# Editing a nanobody against a PRD domain-containing protein

Target, a PRD domain-containing protein: MRRTVMDDQLALRIQLFREGGQVKPEVADFVAAELAALEAEGHLVTEATAAMLTSHLMMAVGRLLNGEPIEQFLTDDQVAAELADHPEAVVRARAVAARAERELGAALPESEINFLGMHLAVLARHSPPAATS

Starting nanobody, numbered sequentially along the chain: QVQLQESGGGLVQAGGSLRLSCAGSGRTFLIVVMAWFRQAPGKEREFVSSITWSDGSTVYRDSVKGRFTIARDNAANAVYLQMNSLKPEDTAVYYCAALLDDRFVAYWGQGTQVTVSS

All structures and binding outcomes here were predicted, not measured.

## V59I+D101E

Following V59I+D101E, predicted binding to the target was sharply reduced. In the starting nanobody, Asp101 in CDR3 had rested against the target's Ser55, His56 and Met59, while Val59 in CDR2 only grazed target Leu74. Glutamate keeps the charge but is longer, so it may have fitted poorly against that helix. The variant could not be placed reliably, leaving the cause uncertain.

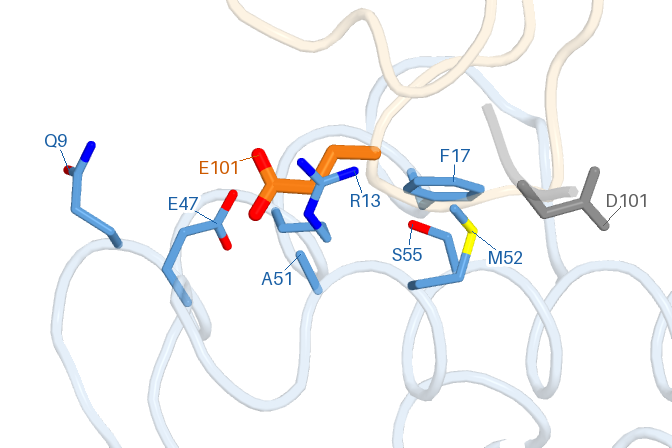
D101E laid onto the earlier pose near target Ala51, Met52 and Ser55, with the old side chain gray, the new one orange and target residues blue. These views use one predicted model apiece and draw its polar contacts as dashes; the text follows the consensus of the predictions, so the two can differ.

## R27F+D102G

The call for R27F+D102G was that predicted binding went down. Arg27 in CDR1 had formed a salt bridge with target Glu19, and Asp102 in CDR3 had hydrogen-bonded to target His56 and His119. Neither replacement has a side chain able to make those bonds, a plausible cost, although no dependable pose emerged to confirm it.

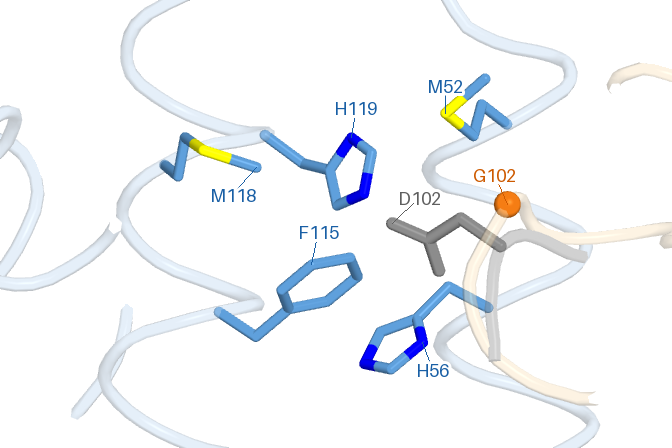
D102G with target Met52, His56 and His119.

## D102T+R103K

Binding to the target under D102T+R103K was predicted to be impaired. In CDR3, Arg103 had lain against the target's His56, Gln72 and Phe115 and paired with its Glu112. Lysine retains the charge without arginine's flat, hydrogen-bonding end, and threonine removes the charge of neighboring Asp102. Either could have mattered, but the binding geometry was unresolved.

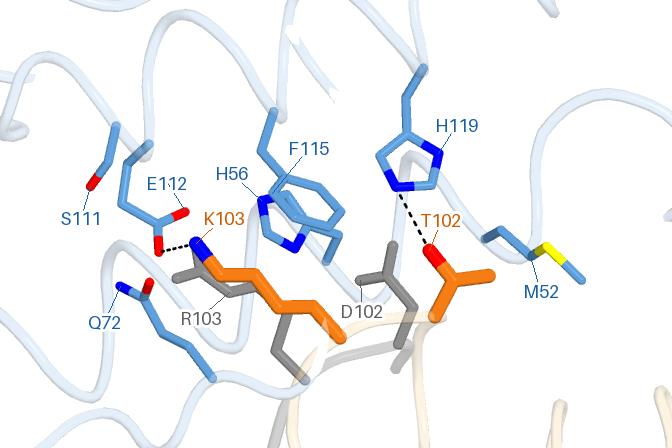
D102T+R103K with target His56, Glu112, Phe115 and His119.

## S54Y+D55Y

Modelled binding with S54Y+D55Y improved. Neither CDR2 residue had made a lasting contact before. Now Tyr54 hydrogen-bonded to target Glu47 and lay against Ala48 and Ala51, while Tyr55 bonded to the backbone of target Thr49 and reached Met52, Val122 and His126. The tyrosines probably spanned a gap that the short side chains could not.

Elsewhere, binder Asp101 gained a salt bridge with target Arg63, and some framework packing was lost. Both edits were carried forward.

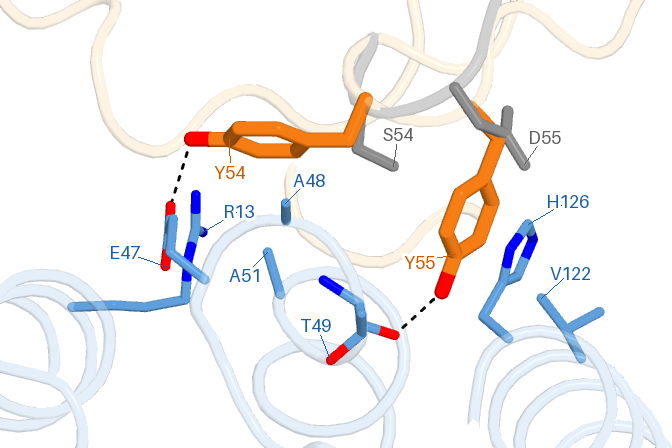
S54Y+D55Y, with the old binder laid onto the new pose, near target Glu47, Thr49, Val122 and His126.

## T52Y+S57R

The T52Y+S57R variant showed better predicted binding than the best design so far. In CDR2, Tyr52 met target Met52 as threonine had, and Arg57 reached target Gln78 where serine had had no regular partner. Binder Tyr55 also traded its bond to target Thr49 for one to His119. Longer side chains may have seated the loop more fully, though neither edit was tested alone. Both were kept.

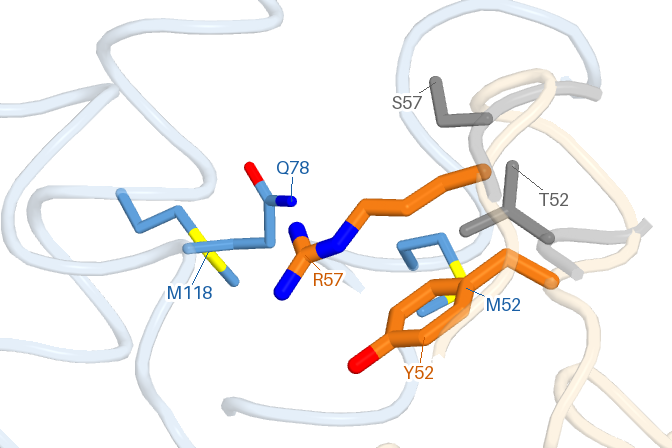
T52Y+S57R with target Met52, Gln78 and Met118.

## V32A+V59P

For the V32A+V59P variant, the computed strength of binding shrank greatly. Ala32 in CDR1 still touched target Met52, and position 59 in CDR2 remained peripheral, although binder Phe104 lost contact with target Ile70 and Glu71. These changes did not readily explain so large a drop. Alanine may have left a cavity, or proline may have strained the backbone.

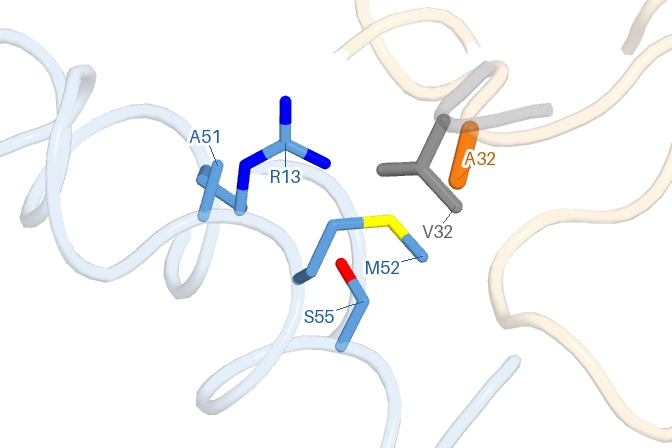
V32A with target Arg13, Ala51, Met52 and Ser55.

## R27Q+L100I

Following R27Q+L100I, predicted binding was reduced. Arg27 in CDR1 had hydrogen-bonded to the backbone of target Leu16, which glutamine merely brushed. Ile100 in CDR3 kept leucine's contact with target Phe17, while binder Arg103 lost its packing against target Gln72. Isoleucine branches closer to the backbone and might have nudged the loop, but the two edits' effects could not be separated.

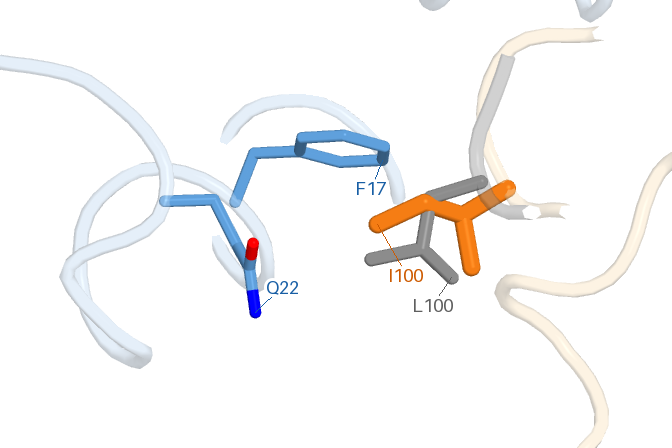
L100I with target Phe17 and Gln22.

## R103E+F104Y

For R103E+F104Y, the call was that predicted binding was down. In CDR3, Glu103 stayed against the target's His56, Gln72 and Phe115, but arginine's salt bridge with target Glu112 gave way to a close meeting of negative charges. That repulsion was a likely contributor. Binder Tyr104 kept phenylalanine's contact with target Arg63 but lost Ile70 and Glu71.

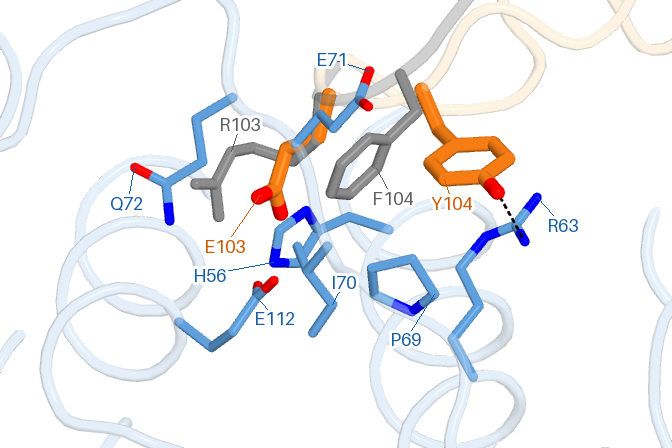
R103E+F104Y with target His56, Arg63, Gln72 and Glu112.

## Y55L+L100F

Binding to the target under Y55L+L100F was predicted to be roughly preserved. Leu55 in CDR2 gave up tyrosine's contacts with target Met52, His119 and Val122 and touched His126 instead. Phe100 in CDR3 kept target Phe17 and added Gln22, and binder Asp101 settled against target Ser55 and His56. Gains may have offset losses. Neither edit was carried forward.

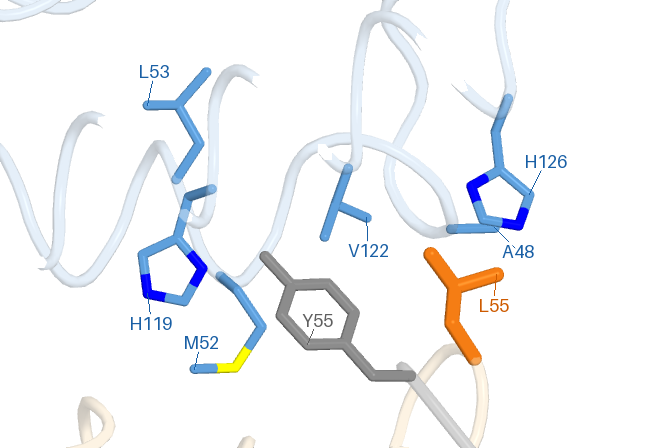
Y55L with target Met52, His119, Val122 and His126.

## L30W+R103M

Modelled binding with L30W+R103M worsened markedly. Trp30 in CDR1 reproduced leucine's contacts with target Arg13, Leu16 and Phe17. Met103 in CDR3, however, touched only target Phe73, giving up the salt bridge to Glu112, the hydrogen bonds and the packing on His56 and Phe115. This suggested that a long, uncharged chain could not stand in for arginine, though tryptophan's bulk may also have contributed.

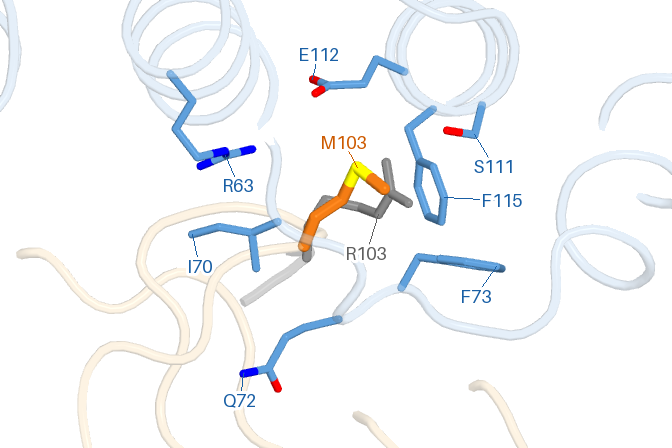
R103M with target Gln72, Phe73, Glu112 and Phe115.

## Y54T+Y107F

The Y54T+Y107F variant showed much poorer predicted binding. Tyr54 in CDR2 had hydrogen-bonded to target Arg13 and Glu47 and covered Ala48, Ala51 and Met52, whereas threonine scarcely reached that surface. In CDR3, Phe107 lost only tyrosine's faint contact with target Gln22. Position 54 therefore seemed the likelier cause: small alanines leave room on a helix for a ring, and tyrosine's hydroxyl can reach polar groups beyond them.

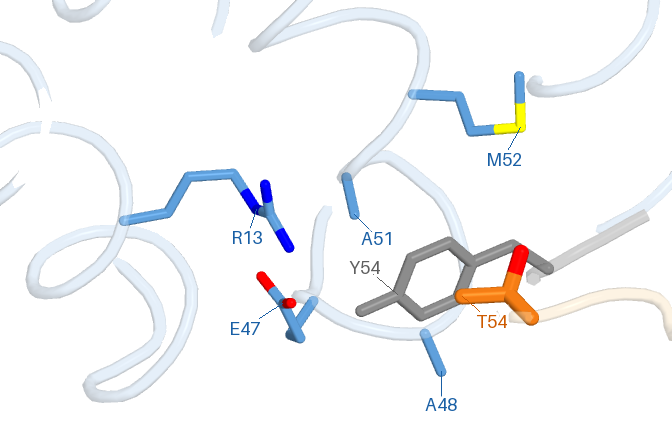
Y54T with target Arg13, Glu47, Ala48, Ala51 and Met52.

## I31D+R57Y

For the I31D+R57Y variant, the expected strength of binding shrank steeply. Ile31 in CDR1 had skimmed target Arg13, and Arg57 in CDR2 had leaned on target Gln78. No trustworthy pose was found, and those modest contacts did not explain the loss. Both edits made the binder more negative, which may have suited nearby acidic target residues poorly.

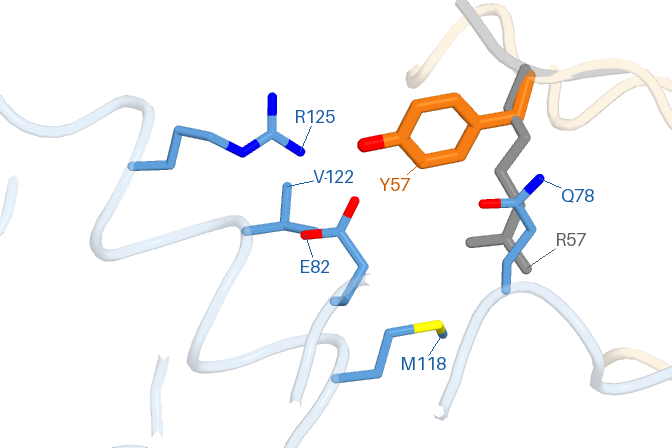
R57Y laid onto the earlier pose near target Gln78, Glu82 and Arg125.

## S50G+L100M

Following S50G+L100M, computed binding was reduced. Gly50 in CDR2 lost serine's glancing contact with target Leu74, and Met100 in CDR3 left target Phe17 for Gln22 and Met59. Both replacements are more flexible than the originals, which may have made the loops costlier to hold in place.

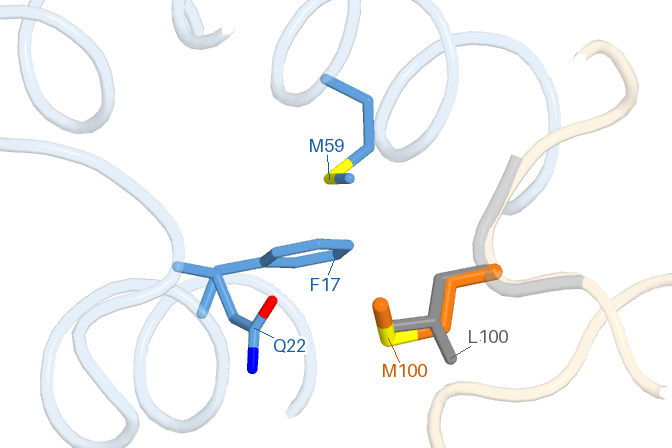
L100M with target Phe17, Gln22 and Met59.

## W53L+F104S

The call for W53L+F104S was that predicted binding went up. Position 53 in CDR2 made no persistent contact before or after. In CDR3, Ser104 replaced phenylalanine's packing on target Arg63, Ile70 and Glu71 with a hydrogen bond to Arg63.

Beside it, binder Arg103 gained a bond to the backbone of target Ile70 and a salt bridge with Asp76, while keeping Glu112. Removing the ring may have made room for the arginine, though an indirect effect of W53L remained possible. Both edits joined the best design so far.

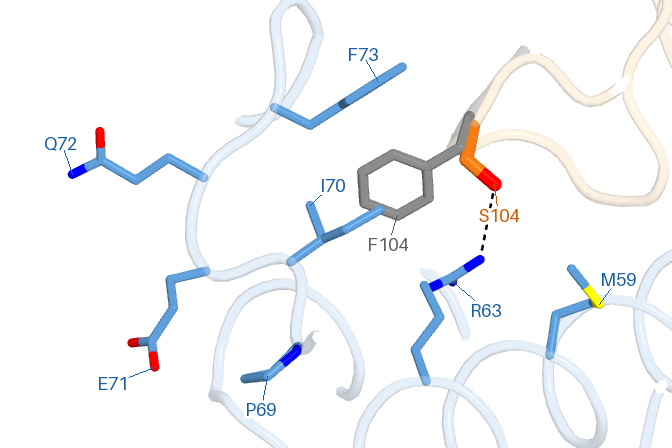
F104S with target Met59, Arg63, Ile70 and Glu71.

## D102L+R103F

Binding to the target under D102L+R103F was predicted to be severely impaired. In CDR3, Asp102 had hydrogen-bonded to target His119, and Arg103 had bonded to the target's Ile70, Asp76, Ser111 and Glu112. Hydrophobic side chains cannot supply that polar network, which probably accounted for the drop, although the variant's own contacts could not be established.

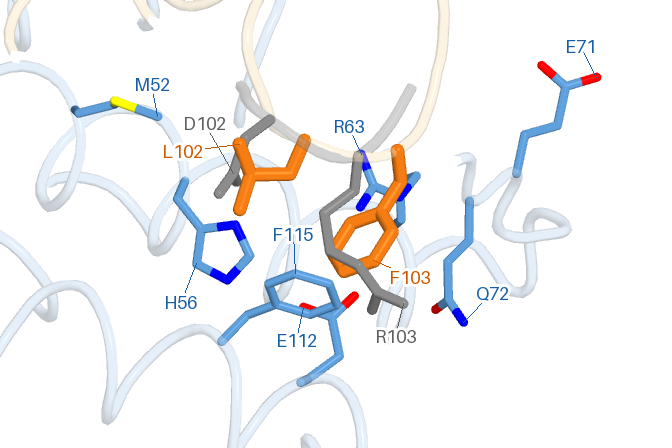
D102L+R103F with target Met52, His56, Glu112 and Phe115.

## The final design and what the target favors

The best design overall combined T52Y+W53L+S54Y+D55Y+S57R+F104S. It had a confidently modelled interface and was predicted to bind far better than the start.

Final sequence: QVQLQESGGGLVQAGGSLRLSCAGSGRTFLIVVMAWFRQAPGKEREFVSSIYLYYGRTVYRDSVKGRFTIARDNAANAVYLQMNSLKPEDTAVYYCAALLDDRSVAYWGQGTQVTVSS

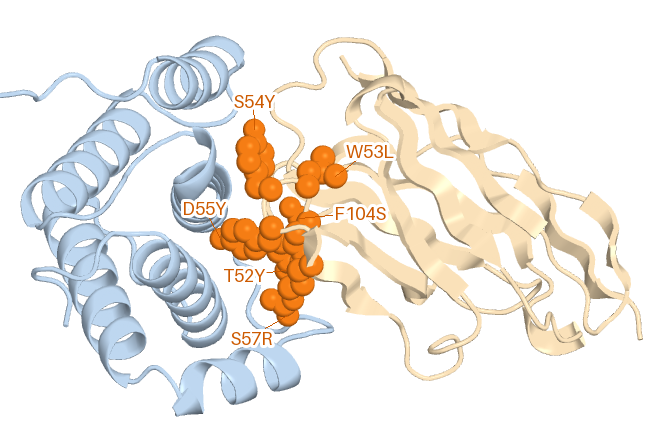
The whole final complex, with the target pale blue, the binder pale orange and side chains that differ from the start as orange spheres.

In the binder's CDR3, the predictions favored a polar run: Asp101 and a small Ser104 facing target Arg63, Asp102 facing target His119, and Arg103 bridging target Asp76 and Glu112. Every design that altered positions 101 to 103 fared worse, even with charge conserved, although edits always came in pairs.

In CDR2, they favored side chains with reach. Tyr54 had the strongest support, covering target Ala48 and Ala51 while bonding to Arg13 and Glu47. Binder Tyr52 and Tyr55 lay against target Met52, though Tyr55 could give way to leucine alongside L100F. Binder Arg57 ended up paired with target Glu82. In CDR1, hydrophobic Phe29, which was never edited, and Leu30 covered the target helix around Leu16, while Val32 met target Met52.

On these predictions, a binder should keep that hydrophobic CDR1, aromatic CDR2 and charged CDR3. It should avoid an acid near target Glu112, nonpolar residues at its own positions 102 and 103, and a short side chain at 54. The pairs V32A+V59P and I31D+R57Y are also best avoided, since even positions with modest contacts carried large predicted costs.